The target is a pyridoxamine kinase domain protein, possibly a single domain of it. Its site centres on two helices and the short loop between them, where leucines lie close to acidic side chains.

Target sequence: MVKHLARAGYSRDRFEMLLVTADEAWHISRPLVDFGMRQPVGVGDVTSGLLLVKLLQGATLQEALEHVTAAVYEIMVTTKAMQEYELQVVAAQDRIAKPEHDFSATKL

Starting antibody Fv: VH: EVQLVESGGGLVQPGGSLRLSCAASGFTFSAYPMHWVRQATGKGLEWVSGINVLGVTAYPDSVKGRFTISRENAKNSLYLQMNSLRAGDTAVYYCARWLSPFNTKKTLRDVWGQGTTVTVSS VL: DIQMTQSPSTLSASVGDRVTITCRASQSIILGVAWYQQKPGKAPKLLIYKDDRLQSGVPSRFSGSGSGTEFTLTISSLQPDDFATYYCKQNNFESTFGQGTKVEIK

A model of the two together, with the target as the first chain:
Amino acid sequence: MVKHLARAGYSRDRFEMLLVTADEAWHISRPLVDFGMRQPVGVGDVTSGLLLVKLLQGATLQEALEHVTAAVYEIMVTTKAMQEYELQVVAAQDRIAKPEHDFSATKL
Amino acid sequence: EVQLVESGGGLVQPGGSLRLSCAASGFTFSAYPMHWVRQATGKGLEWVSGINVLGVTAYPDSVKGRFTISRENAKNSLYLQMNSLRAGDTAVYYCARWLSPFNTKKTLRDVWGQGTTVTVSS
Amino acid sequence: DIQMTQSPSTLSASVGDRVTITCRASQSIILGVAWYQQKPGKAPKLLIYKDDRLQSGVPSRFSGSGSGTEFTLTISSLQPDDFATYYCKQNNFESTFGQGTKVEIK
């Protein structure tokens, strides 16, 4: 059971997450997408929702974490490129399904 | 090495119960969905249950309500509780860790146990 | 339950032949299909884990294609080691196998 999924520390250039279950912990990072003074809300909710969907579809824990990280990155890049502050999930939907970037999780 | 070893098969009368076990080793068991698949002699493969990483279970109509899959992650163990057994449940039962359709790793593979035989006969 | 229907049920072929096995789903399969080879007394061996994605270590004479409701497994040049029964499996978490196709070496 997933017990904790949250940003792990704060870096100027990276967004890092820690996924913790009763049996294991995983670390993953992606480039930080900076919106300046105003940040989009709902990143955590989107992350948790996408993770849940992947796990229900039968992904492994590692596959789900890696996919979600890539998908959220694509949403953030798309949102910034559109100069928006509300997450642009619909505009990014094809890239959520087939992300252009690949991030690897490390088991701790 | 990654291994799955089934046990608990045997002879049981119709209406009886049996509990199968699958011991997993060589991988982080809790991180993977797990499945049971059966095969009657001379017949095809039939999926009979799955349990995902969240512990959510699934069954085909042929066994729903009679079979219960469970896992003990601390013991690296998968179970199948079979109740109200019928002659049609006679088969070799495999536990399996399937290579996911989401797989991107070249080193991962499907893993199946050797099977354990269940015979339902009066 | 999603039904997976394989054809043919039995196929006789000679070494070197091109062999094609078809699997049809009762509804569209978003997560695609896997293909398995099974020899008597053995557990199934995975060949293709999603439509056309070959598992590492599987000979390149095996290939897969298809989407939606129709999927195929092709053996480009049948070898003696390929005598076996082949199954498709739809990859949803609530999974289903086809009935199998027995390939007999003529």

All structures and changes in binding described here are predictions, and none has been measured. Antibody residues carry H: for the heavy chain or L: for the light chain, and target residues have no prefix. Numbering is sequential along each chain and follows no antibody scheme. Each design is compared with the parent sequence, the best one so far.

Design 1 introduces H:L54G, H:S100P and H:N103Y, and predicted affinity is much lower. In the parent, H:L54 of CDR-H2 rests on L55 and L56, while in CDR-H3 H:S100 hydrogen-bonds to E63 and H:N103 only grazes it. The variant cannot be placed reliably, but glycine removes a hydrophobic side chain and proline a hydroxyl, and either loss could matter.

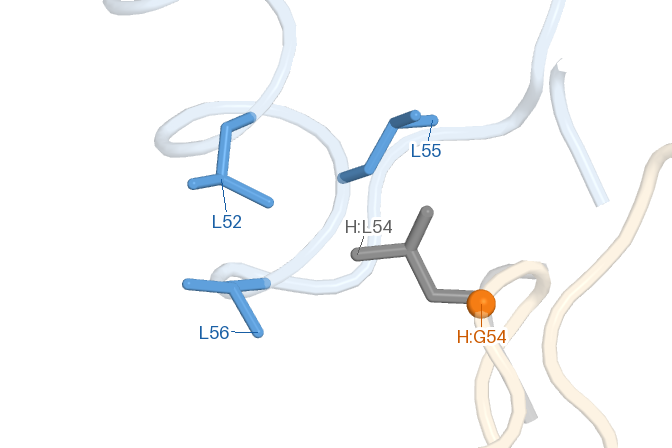
H:L54G on the parent pose beside L52, L55 and L56, with the old side chain gray, the new residue orange and target residues blue. These views use one predicted model apiece and draw its polar contacts as dashes; the description keeps to bonds found in a majority of the models.

Design 2, with H:N103Y, H:K105H and L:F93L, is predicted to bind far worse. H:K105 forms a salt bridge with E66 that a shorter, mostly neutral histidine is unlikely to keep. H:N103 and L:F93 make only glancing contact in the parent. Without a dependable model of the complex, their share of the loss is unknown.

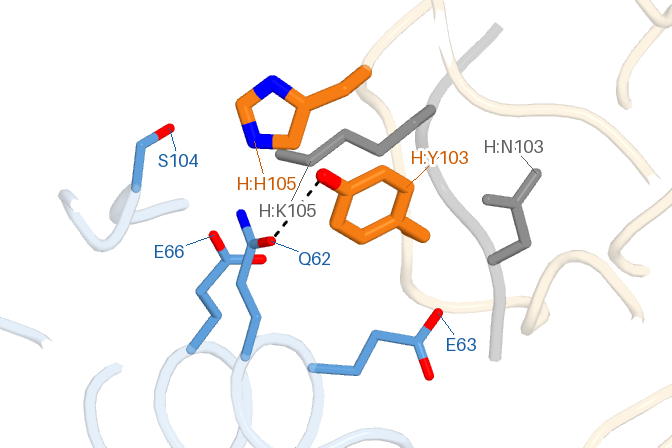
H:K105H and H:N103Y with Q62, E63, E66 and S104.

Design 3 pairs H:S100M with L:E94P, and predicted binding is sharply reduced. The new geometry is uncertain, but methionine cannot reproduce the serine's hydrogen bond to E63. L:E94 has no persistent target contact, although proline there could reshape CDR-L3.

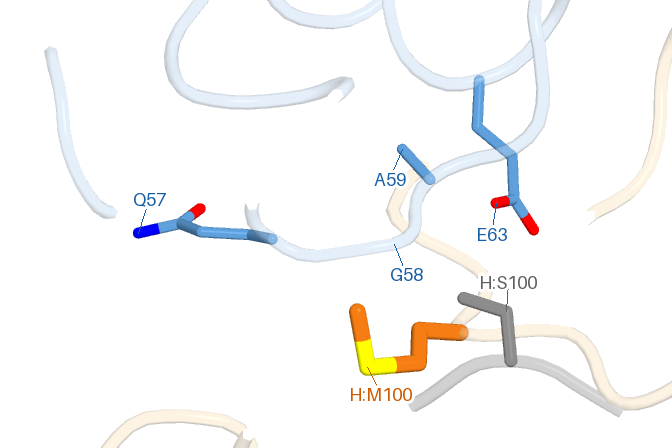
H:S100M with Q57, G58, A59 and E63.

In design 4, H:T28M, H:Y32L and H:L54F together are expected to hurt badly. In the parent CDR-H1, H:T28 lies against E24 and hydrogen-bonds to K107, and H:Y32 covers T60. No reliable complex emerges. Loss of the threonine hydroxyl, or altered shapes over T60, L55 and L56, may be responsible.

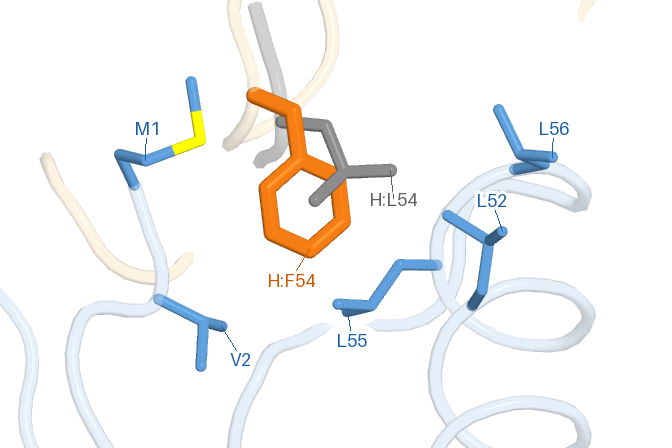
H:L54F on the parent pose, with M1, V2, L52, L55 and L56.

Design 5 carries H:T28Y, H:L54W and H:N103S, and its predicted affinity is far lower. Large aromatic rings replace the threonine beside E24 and the leucine against L55 and L56. Crowding is a plausible cause, though the variant's contacts cannot be assigned.

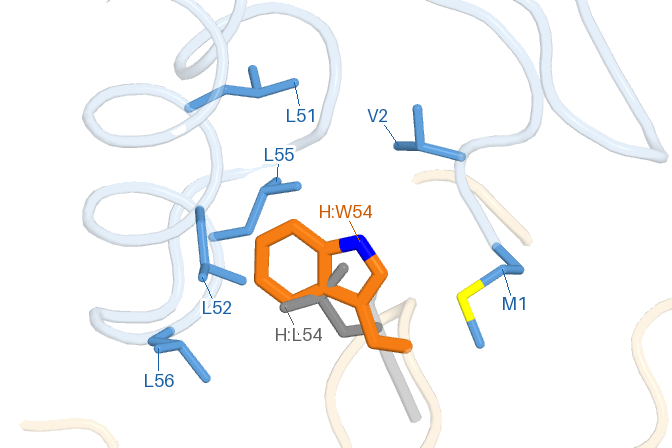
H:L54W on the parent pose, with M1, V2, L51, L52, L55 and L56.

Design 6 combines H:P33Y, H:V53Q and H:S100H and is predicted to bind much worse. H:P33 fits against the G58, A59 and T60 loop, and H:V53 against L55 and T60. The variant has no trustworthy pose. These compact nonpolar contacts may accommodate a bulky tyrosine or polar glutamine poorly, and histidine may disturb the bond to E63.

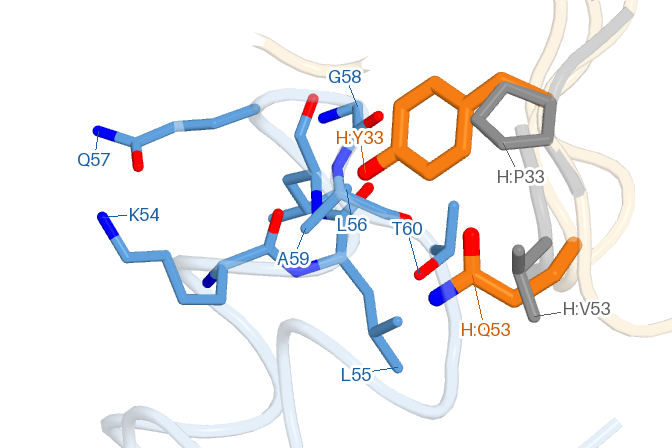
H:P33Y and H:V53Q on the parent pose, along K54 to T60.

With H:V53P, H:S100G and H:F102A, design 7 shows greatly reduced predicted binding. The parent's H:F102 ring spans K54, Q57, A59 and E63, a surface alanine is too small to cover. Glycine also removes the hydroxyl facing E63, and proline may distort CDR-H2. These are inferences from the parent, since the variant's placement is unresolved.

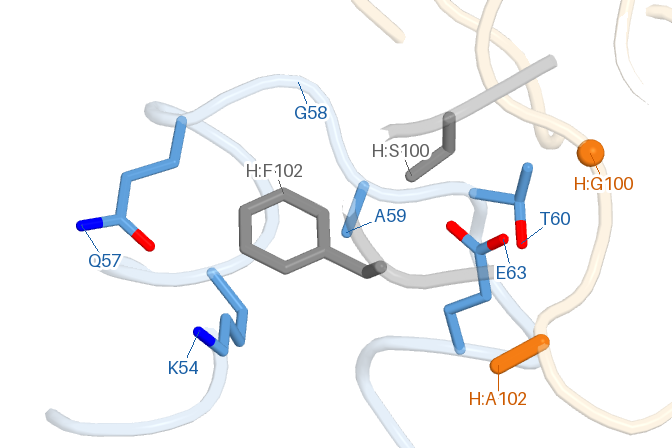
H:F102A and H:S100G on the parent pose, with K54, Q57, A59 and E63.

Design 8 makes H:S100T and H:N103T, and predicted binding is improved. H:T100 keeps the hydrogen bond to E63 and now also packs against that residue, as its added methyl group would allow. H:T103 still only brushes E63, and contact with G58 passes from H:P33 to H:F102. The contacts point to H:T100, but neither mutation is tested alone. Both enter the parent sequence.

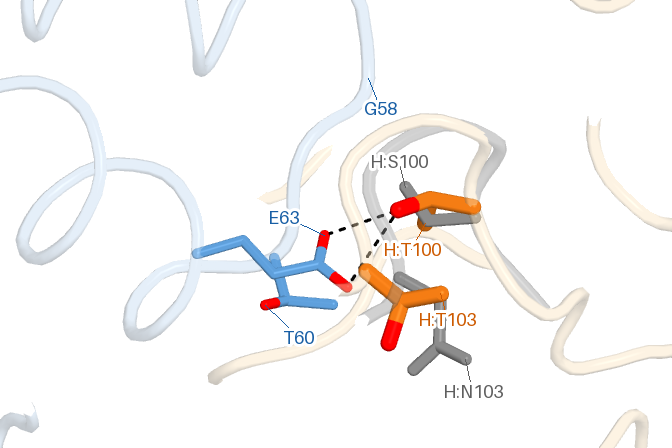
H:S100T and H:N103T with G58, T60 and E63.

Design 9 adds H:P33S and H:L54M, and predicted affinity is lower. Serine trades proline's packing on A59 and T60 for contact with G58, including a hydrogen bond to its backbone. Methionine retains L55 and L56 and reaches M1 and L52, and H:T28 gains packing on E24. However, H:V53 loses T60 and H:F102 loses G58, so a looser fit at the central loop may outweigh the gains. Neither mutation is kept.

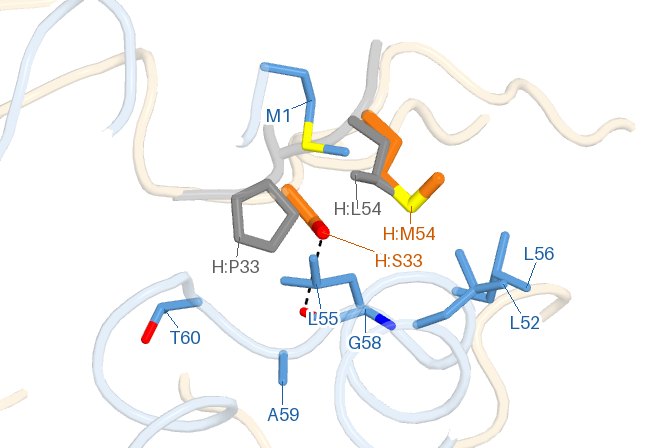
H:L54M and H:P33S with M1, L52, L55, L56 and G58 to T60.

In design 10, the combination of H:P33G, H:L54F and H:F102W is expected to hurt severely. Glycine removes the ring that meets A59 and T60, while larger side chains face the target leucines and the surface around Q57. The complex cannot be modelled with confidence, so lost packing and crowding remain possible explanations only.

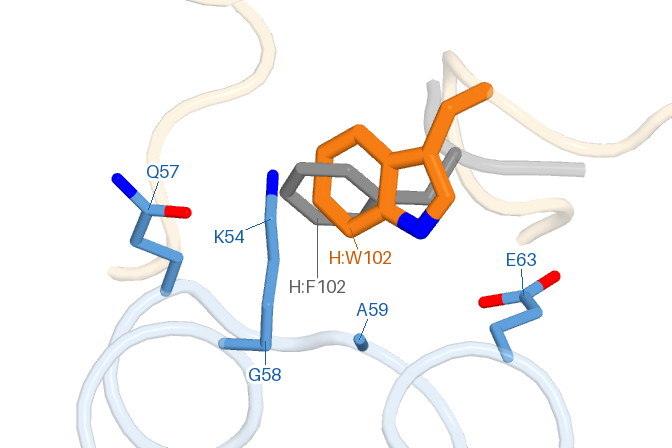
H:F102W on the parent pose, with K54, Q57, G58, A59 and E63.

Design 11 introduces H:A31S, L:I30E and L:L31Y and is predicted to bind better. H:S31 preserves the backbone-to-backbone hydrogen bond with L61 and adds a hydrogen bond to E24, which H:S30 gives up. In CDR-L1, L:Y31 hydrogen-bonds to Q57, which leucine scarcely reaches, while L:E30, like the isoleucine before it, makes no lasting contact. Nearby, H:L54 gains L52 and H:V56 gains L56, although H:V53 loses L61. Hydroxyls facing polar partners probably contribute, and all three mutations join the parent sequence.

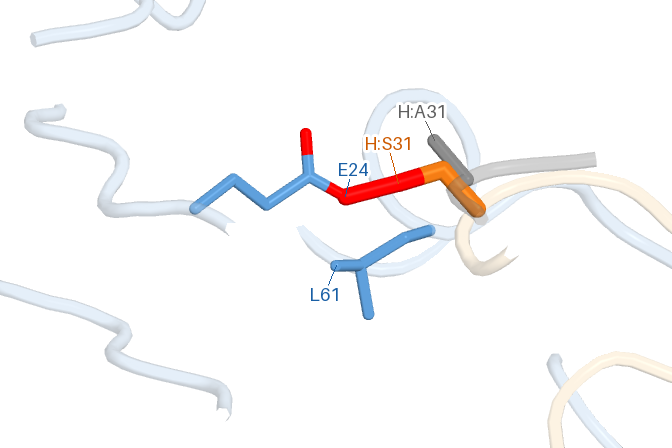
H:A31S with E24 and L61.

Design 12 carries H:S30H, H:S31F and H:T103S, and predicted binding is reduced. H:H30 exchanges serine's hydrogen bond to D23 for one to T21 and lies against both residues. H:F31 keeps the backbone bond to L61 and contacts T21, W26, L61 and Q62, but loses the bond to E24. H:S103 remains marginal. Elsewhere, H:T28 switches its hydrogen bond from K107 to E24, and H:K105 gains a salt bridge with E66. The added contacts apparently fail to replace the serines' bonds to the acidic loop, and the parent stands.

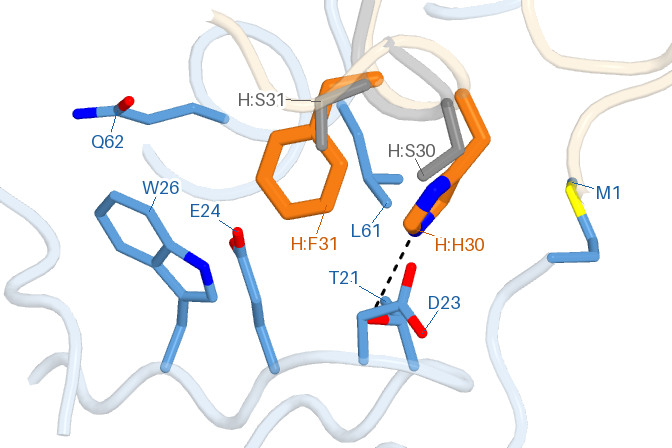
H:S31F and H:S30H with T21, D23, E24, W26, L61 and Q62.

For design 13, with H:W98L, H:D110E and L:D51S, predicted affinity is higher. None of these positions, in CDR-H3 and CDR-L2, contacts the target consistently before or after mutation, so direct contacts do not explain the result. Elsewhere, H:T28 gains a hydrogen bond to E24, H:N52 one to the L56 backbone, and H:K106 a salt bridge with D102, while H:V53 loses T60 and H:F102 loses G58. The loops may settle differently as an indirect effect. All three mutations are carried forward.

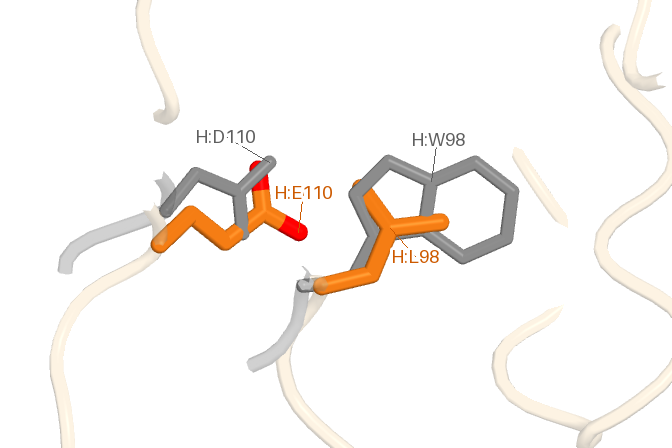
H:W98L and H:D110E, with no target residue near enough to be drawn.

Design 14 makes H:S30K, H:F102Y and H:T107N and is predicted to bind far worse. H:K30 replaces a hydrogen bond to D23 with packing and a salt bridge, and H:Y102 keeps the ring's contacts while adding a hydrogen bond to Q57. H:N107, however, loses the threonine's packing and hydrogen bond with E63. That loss is the most visible explanation, although the cost of stripping water from the new polar groups could also contribute.

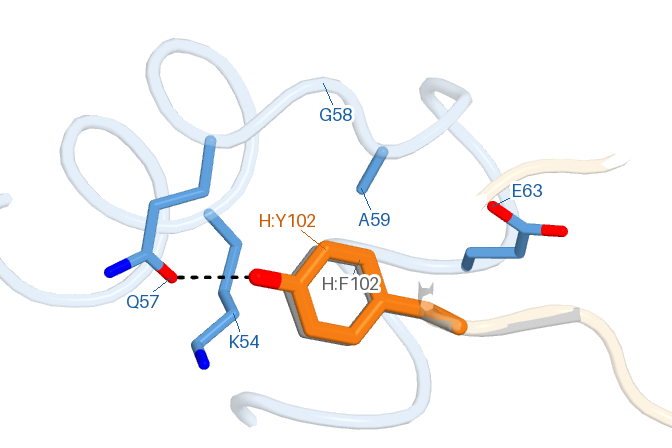
H:F102Y with K54, Q57, G58, A59 and E63.

Design 15 combines H:P33H, H:L54Y and H:F102E, and predicted affinity is much lower. Each mutation makes a nonpolar contact residue more polar: H:P33 against A59 and T60, H:L54 against L52, L55 and L56, and H:F102 beside E63, which could repel a glutamate. No credible pose is available to distinguish these effects.

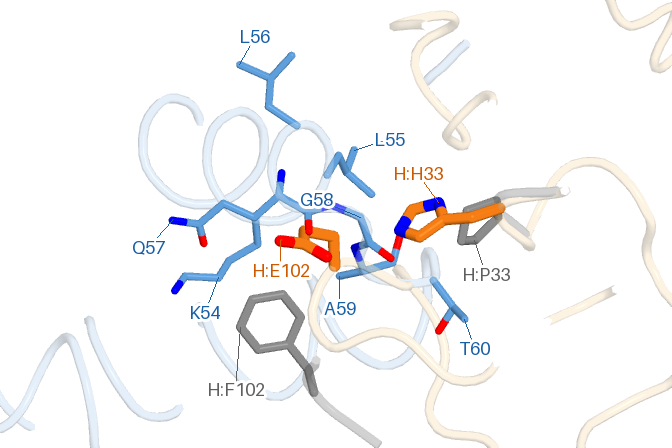
H:F102E and H:P33H on the parent pose, along K54 to T60.

The best sequence overall is design 13, which is predicted to bind far better than the start and has a confidently modelled interface. It carries H:A31S, H:W98L, H:S100T, H:N103T, H:D110E, L:I30E, L:L31Y and L:D51S.

Final sequence: VH: EVQLVESGGGLVQPGGSLRLSCAASGFTFSSYPMHWVRQATGKGLEWVSGINVLGVTAYPDSVKGRFTISRENAKNSLYLQMNSLRAGDTAVYYCARLLTPFTTKKTLREVWGQGTTVTVSS VL: DIQMTQSPSTLSASVGDRVTITCRASQSIEYGVAWYQQKPGKAPKLLIYKSDRLQSGVPSRFSGSGSGTEFTLTISSLQPDDFATYYCKQNNFESTFGQGTKVEIK

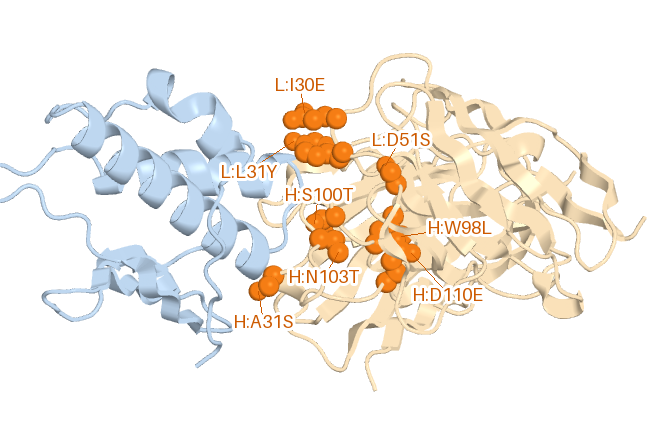
The whole final complex, with the target pale blue, the binder pale orange and side chains that differ from the start as orange spheres.

The predictions favor an interface carried mainly by the heavy chain, with a closely fitted nonpolar centre. H:V53 and H:L54 supply aliphatic side chains for the L52, L55 and L56 patch, H:Y32 and H:P33 cover the loop at A59 and T60, and H:F102 lays a phenyl ring across K54, Q57, A59 and E63. Around this centre, they favor small hydroxyl side chains facing carboxylates: H:T28, H:S30 and H:S31 at D23 and E24, and H:T100 and H:T107 at E63. H:K106 provides a positive charge for E66 and D102.

The predictions disfavor designs that replace those serines and threonines with larger or hydroxyl-free residues, even when new contacts appear. Every design that alters H:P33, H:V53, H:L54 or H:F102 is also predicted to bind worse, although the mutations always come in groups and no single one can be blamed. The favored changes leave that centre intact, retain or add hydroxyls near polar partners, and adjust loop positions just outside the interface.